# Designing a nanobody against a Trichostrongylidae WD domain protein

The target is a WD domain, G-beta repeat protein from Trichostrongylidae.

Target sequence: MDDFHQSLNHQQVSLFSEPVFCLATTSSYVACGSAKPPIVLLPPSDIESERIKVNYPPSSRGVGSMAFSTSGKTLVAGFWDGSIRAFSVKKLTILLYLDLHSETIAQMVWSEVNGDEHLVVASMDEKLSLWKLK

Starting nanobody: EVQLVESGGGLVQPGGSLRLSCAASGFTVGDYIMSWVRQAPGKGLEWVSYIMSRSNFTNYADSVKGRFTISRDNSKNTLYLQMNSLRAEDTASYYCARLDVTDPDDNVWGQGTLVTVSS

Computed backbone of the complex, before any changes:
Amino acid sequence: MDDFHQSLNHQQVSLFSEPVFCLATTSSYVACGSAKPPIVLLPPSDIESERIKVNYPPSSRGVGSMAFSTSGKTLVAGFWDGSIRAFSVKKLTILLYLDLHSETIAQMVWSEVNGDEHLVVASMDEKLSLWKLK
Amino acid sequence: EVQLVESGGGLVQPGGSLRLSCAASGFTVGDYIMSWVRQAPGKGLEWVSYIMSRSNFTNYADSVKGRFTISRDNSKNTLYLQMNSLRAEDTASYYCARLDVTDPDDNVWGQGTLVTVSS
Repeated sequence: MDDFHQSLNHQQVSLFSEPVFCLATTSSYVACGSAKPPIVLLPPSDIESERIKVNYPPSSRGVGSMAFSTSGKTLVAGFWDGSIRAFSVKKLTILLYLDLHSETIAQMVWSEVNGDEHLVVASMDEKLSLWKLK
Repeated sequence: EVQLVESGGGLVQPGGSLRLSCAASGFTVGDYIMSWVRQAPGKGLEWVSYIMSRSNFTNYADSVKGRFTISRDNSKNTLYLQMNSLRAEDTASYYCARLDVTDPDDNVWGQGTLVTVSS
């Protein structure tokens, strides 16, 4: 009796009429961003469920990067206009709006050192910023 | 025990000014993101302003930009909201908050102070 087994198949869903540009995940959610609002959240255990929508002003256009906080309770999204918004995952409301950068937010990561979470932000404006959001 | 106590609310005529205070205990205001949030009668919460920890980086809701100023005095451990050119639509209970943007369940709220703008 040999070791080979068939792998599970894949799943696929359509989310937007636009490209999916970025994503972020927790064990509970996949967040998906596109060229215009809304950001969509869905559970990875049931990707065909009704979408949870996280809205933001259309003037910010598309999402350049996203990251969940370590607790998974906050989603941070960086936009093509350089703005950054933190959203409560539970209430789907804006917690904080940062307007320092002037161009697309290219990447964001949370970093944790000795229990202190920091948001590290890279922008197409050629600048990097570091935020302690606690 | 961490506490926030707002004061300075009251009745004021349109065009008037008020300064709200938020006295903090159990922590240093300069070490945290501090915020003002308001709730008009029968309405939901509306974020008004915040000031970042250890900096003077601030932001405001469009509805109050140019009229309201958030500040803090670390020697008195107190957050302020200077409200100028008050309008009837500014009538609300104003709450001071210590924000944890990484985990909003850890936010700390004051009890609020009522501002009524009426002729």

Every structure and binding effect described here is a computational prediction, not a measurement.

1. The predicted effect of D100->G/D103->E/D105->E on binding, judged against the starting design, is a large reduction. In the original CDR3, D100 rests against target K134, while D103 and D105 form salt bridges with target K73. The variant cannot be placed reliably, so the cause is unclear, though glycine may loosen the loop and the longer glutamates may misplace their charges.

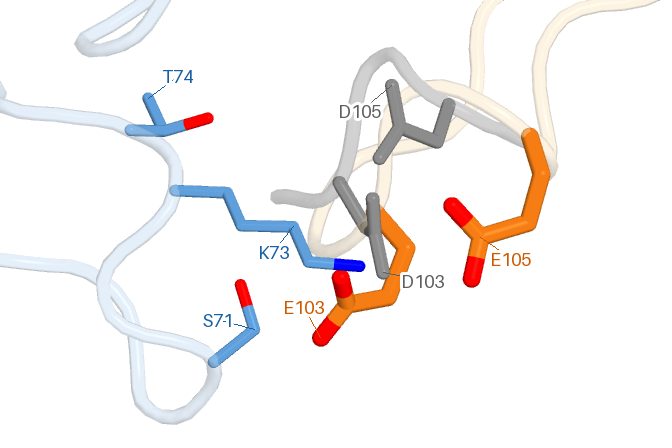
D103->E/D105->E overlaid on the earlier pose near target S71, K73 and T74, with old side chains gray, new ones orange and target residues blue. Each close-up shows one of several predicted models, with close polar atoms joined by dashes; the text follows the consensus of the predictions, so the two can differ.

2. For I33->E/P104->L, the computed result is a large loss of binding. I33 in CDR1 normally meets target L133, and P104 in CDR3 lies against target K73 and L95. No dependable pose emerges; either a charge beside leucine or the loss of proline's rigidity could be responsible.

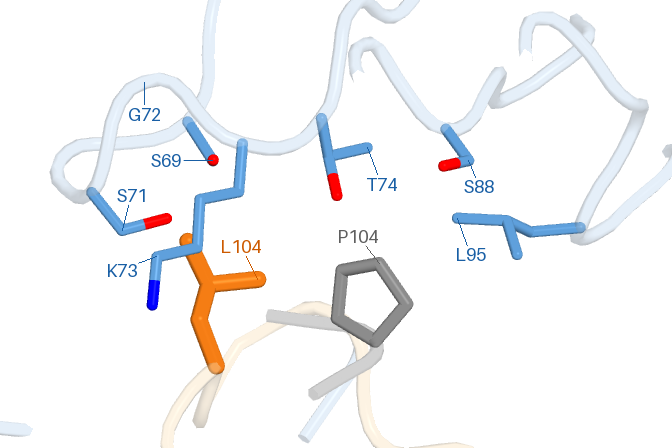
P104->L overlaid on the earlier pose near target K73, S88 and L95.

3. After D100->S/V101->I, the binder is predicted to hold the target more loosely. V101 in CDR3 sits against target L96 and L133, its backbone hydrogen-bonding to T74 and L133. The new pose is uncertain, and neither change can be singled out. The starting sequence remains the working design.

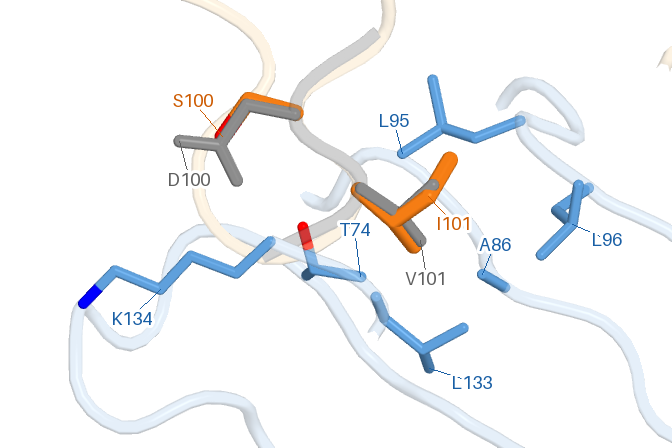
D100->S/V101->I beside target L95, L96, L133 and K134.

4. Design L99->F/T102->I shows a loss in predicted affinity. In CDR3, F99 now leans on target L95, and I102 keeps the backbone hydrogen bonds to target S69, S71 and T74 while also reaching K134. These added contacts do not explain the loss.

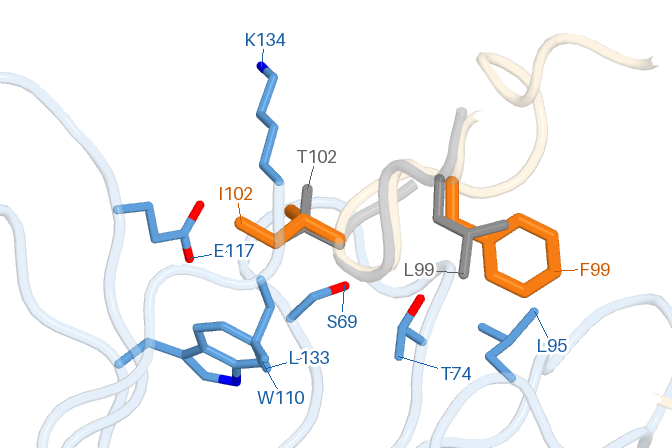
L99->F/T102->I among target L95, W110, L133 and K134.

5. The modelled effect of Y32->H/F57->Y/V101->I is an improvement in binding, and this becomes the working design. In CDR2, Y57 keeps its ring against target L100 and W131 and adds hydrogen bonds to D99 and the backbone of D99 and L100. I101 extends to target L95, while H32 in CDR1 only grazes target K134, as tyrosine did. The new hydroxyl and the fuller hydrophobic contact plausibly help, but neither is isolated.

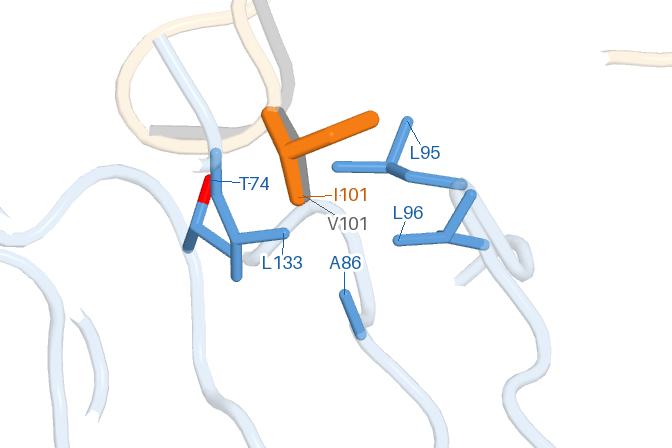
V101->I beside target L95, L96 and L133.

6. For Y50->R/T102->A, predicted binding falls below that of the working design. In CDR2, R50 stays on target L96 but leaves L98, and its hydrogen bond moves from the backbone of Y97 to that of L95. A102 keeps its backbone bonds but no longer nestles against target S69 and L133. Either loss of packing could matter.

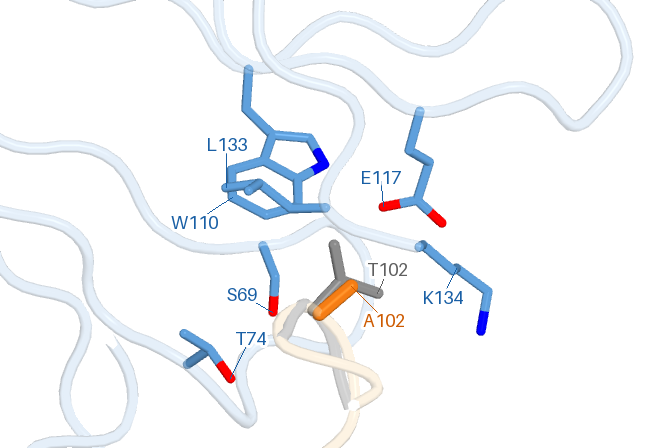
T102->A near target S69, W110 and L133.

7. After I101->H/D103->Q, the binder is expected to hold on far more loosely. There is no trustworthy pose, but the chemistry suggests two costs: polar histidine replaces a side chain lying among three target leucines, and neutral glutamine cannot form the salt bridge with target K73.

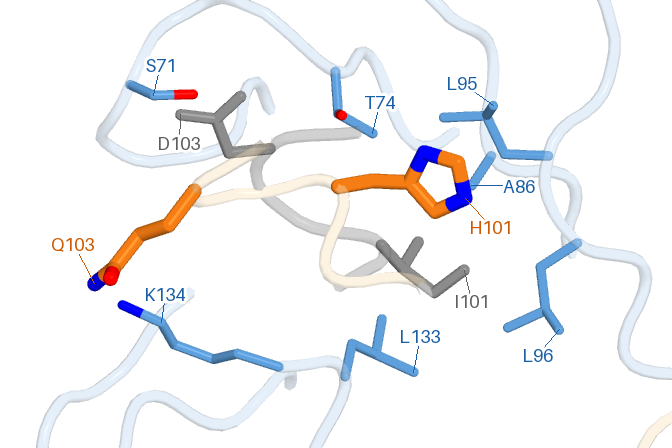
I101->H/D103->Q overlaid on the earlier pose near target S71, L95, L96 and L133.

8. Design I33->G/Y50->R shows a large loss in computed affinity. G33 gives up side-chain contact with target L133 for a backbone bond to K134. R50 loses target Y97 and L98 and bonds to the L133 backbone instead. New contacts appear elsewhere, but binder T102 loses its bond to target T74, suggesting a shifted, less favorable fit.

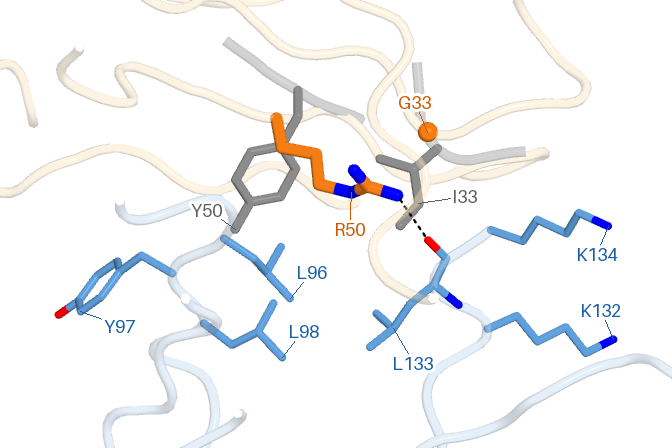
I33->G/Y50->R with target L96, Y97, L133 and K134.

9. The predicted effect of D31->Y/S53->R/P104->A is a large reduction in binding. Y31 in CDR1 loses the backbone bond to target K132, and R53 in CDR2 puts a positive charge beside that lysine. A104 leaves target L95 for S88 and bonds to target T74, which binder T102 releases. Repulsion and a rearranged CDR3 are both plausible causes.

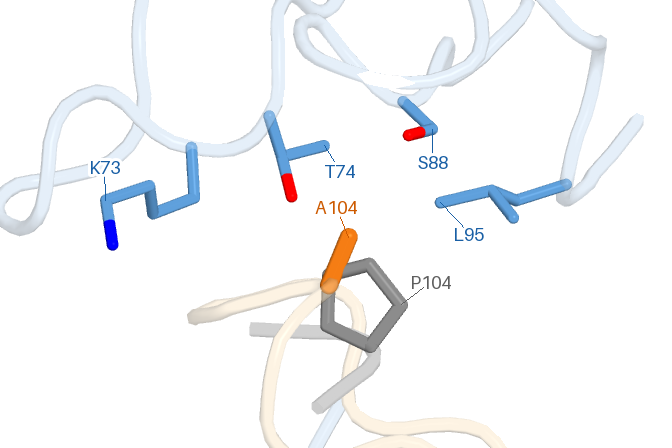
P104->A near target T74, S88 and L95.

10. For Y50->R/S53->A, the result is a predicted gain in binding, and both changes carry forward. R50 retains only target L96, but A53 now settles against target K132, as does binder R54, which also forms a salt bridge with target D116. Since R50 also appears in two losing designs, its accompanying changes seem to decide the outcome.

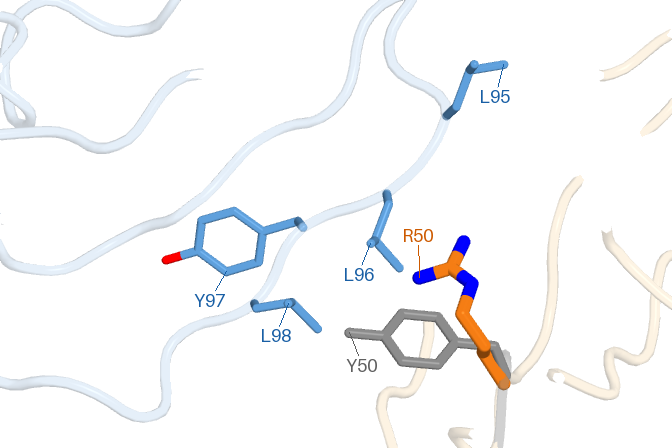
Y50->R beside target L95, L96, Y97 and L98.

11. After D31->N/R54->K/D103->G, the modelled grip on the target is far weaker. The original residues engage target K132, D116 and K73, and the variant has no reliable pose. Glycine, which removes the carboxylate facing K73, is the most drastic change, though the others may contribute.

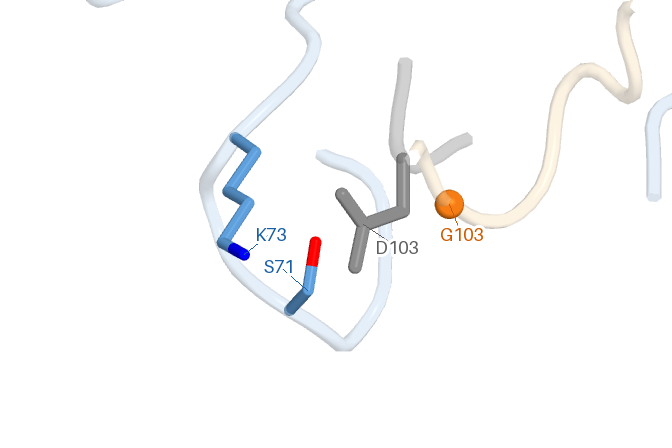
D103->G overlaid on the earlier pose near target S71 and K73.

12. Design R50->S/L99->S shows a gain in predicted affinity and becomes the working design. Both serines only brush the target, but framework W47 now lies across target I94, L95 and L96. A small residue at binder position 50 may let this tryptophan approach, apparently outweighing losses that include the salt bridge to target D116.

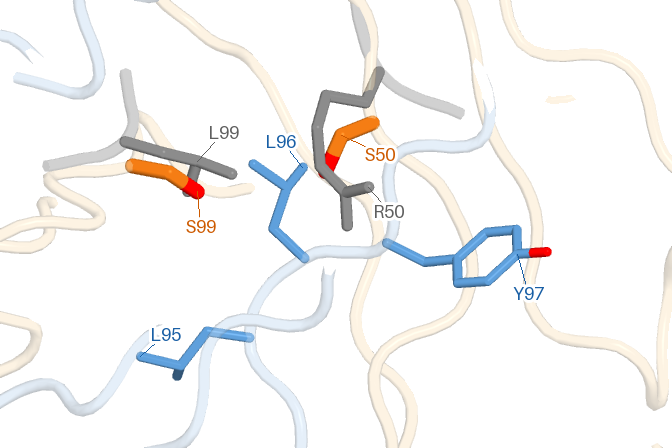
R50->S/L99->S near target L95, L96 and Y97.

13. The computed effect of Y57->L/D100->N/T102->N is a large reduction in binding. L57 keeps target W131 but loses D99 and L100. N100 still touches target K134, now without a complementary charge. N102 adds hydrogen bonds to target T70, S71 and E117, yet these do not rescue the design.

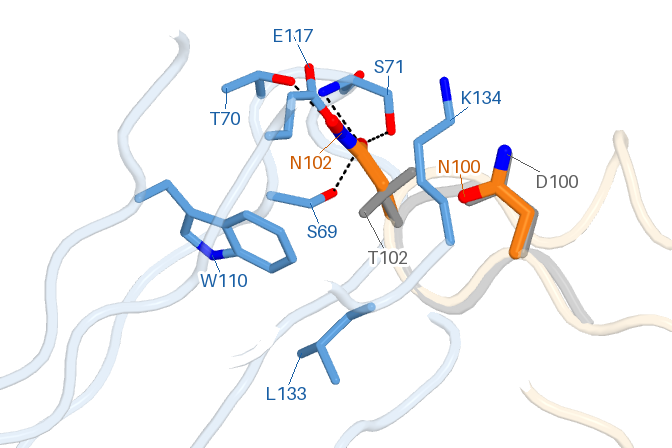
D100->N/T102->N among target T70, S71, E117 and K134.

14. For M52->F/Y57->F/T102->S, the prediction is a loss of binding. F52 in CDR2 adds target L133 to methionine's contacts with L96, L98 and W131, while the smaller S102 loses L133. F57 forfeits the hydrogen bonds to target D99 and L100, which again suggests that the tyrosine hydroxyl matters.

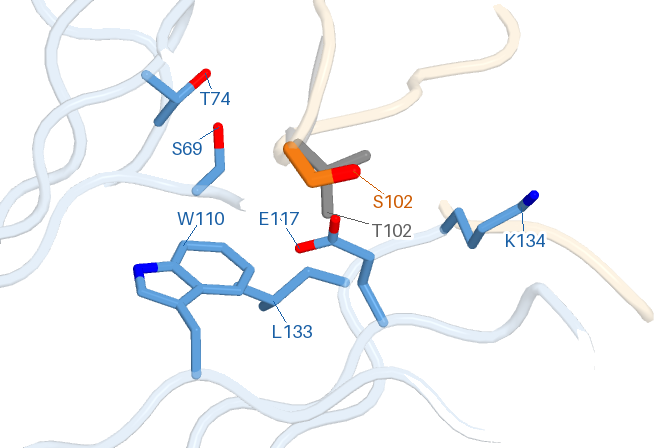
T102->S near target W110, E117 and L133.

15. After I33->W/D103->K, the binder is predicted to hold on far more loosely. W33 reaches target L96 and W131 but seems to crowd binder M52, which loses target L96 and L98. K103 reverses the charge that paired with target K73, and that salt bridge disappears.

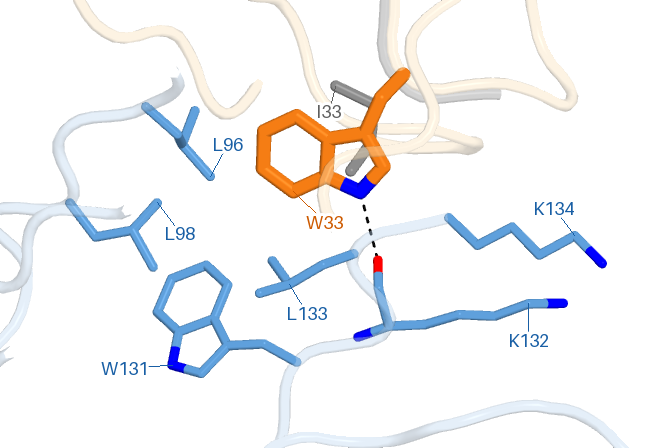
I33->W among target L96, L98, W131 and L133.

16. Design T102->I/P104->D shows a loss in modelled affinity. D104 gains a hydrogen bond to target S88 and a salt bridge with K91, but I102 loses its backbone bonds to target S69 and S71. Those bonds survive with isoleucine in design 4, so removing the proline may be what alters the loop.

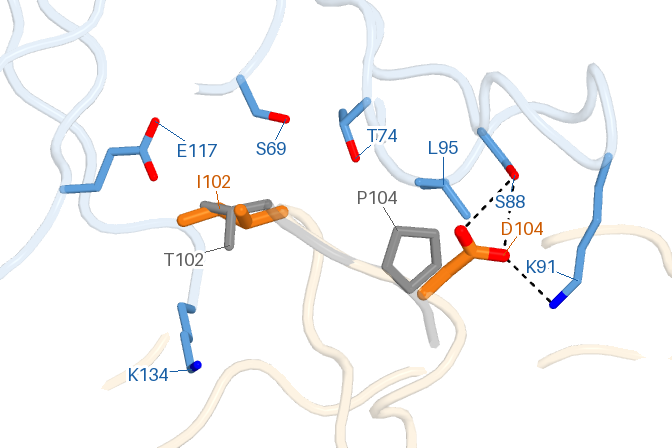
T102->I/P104->D with target S69, T74, S88 and K91.

The best overall is design 12, predicted to bind far better than the start, with a confidently modelled interface. It carries Y32->H/Y50->S/S53->A/F57->Y/L99->S/V101->I.

Final nanobody: EVQLVESGGGLVQPGGSLRLSCAASGFTVGDHIMSWVRQAPGKGLEWVSSIMARSNYTNYADSVKGRFTISRDNSKNTLYLQMNSLRAEDTASYYCARSDITDPDDNVWGQGTLVTVSS

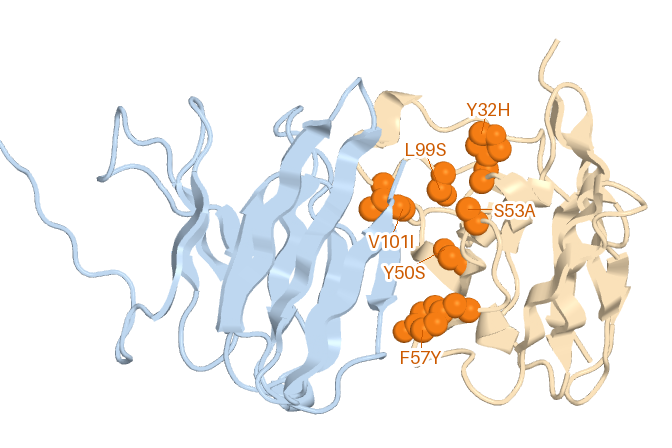
The final complex, with the target pale blue, the binder pale orange and side chains that differ from the start as orange spheres.

The predictions favor a binder that covers the target's hydrophobic I94 to L98 stretch, W131 and L133 with nonpolar side chains: I33, W47, M52 and I101. Small residues at binder positions 50, 53 and 99 suit this arrangement, though none is tested alone. At position 57 they favor tyrosine, whose ring meets target W131 while its hydroxyl can bond to D99 and L100.

In CDR3 they favor keeping D100 against target K134, T102 with its backbone bonded to target S69, S71 and T74, the rigid P104, and D103 and D105 paired with target K73. Every design that alters binder position 33, 100, 102, 103 or 104 fares worse, always alongside other changes. The predictions argue against removing the acid at 103, placing arginine at 53, or gaining side-chain contacts at the expense of the loop's backbone hydrogen bonds.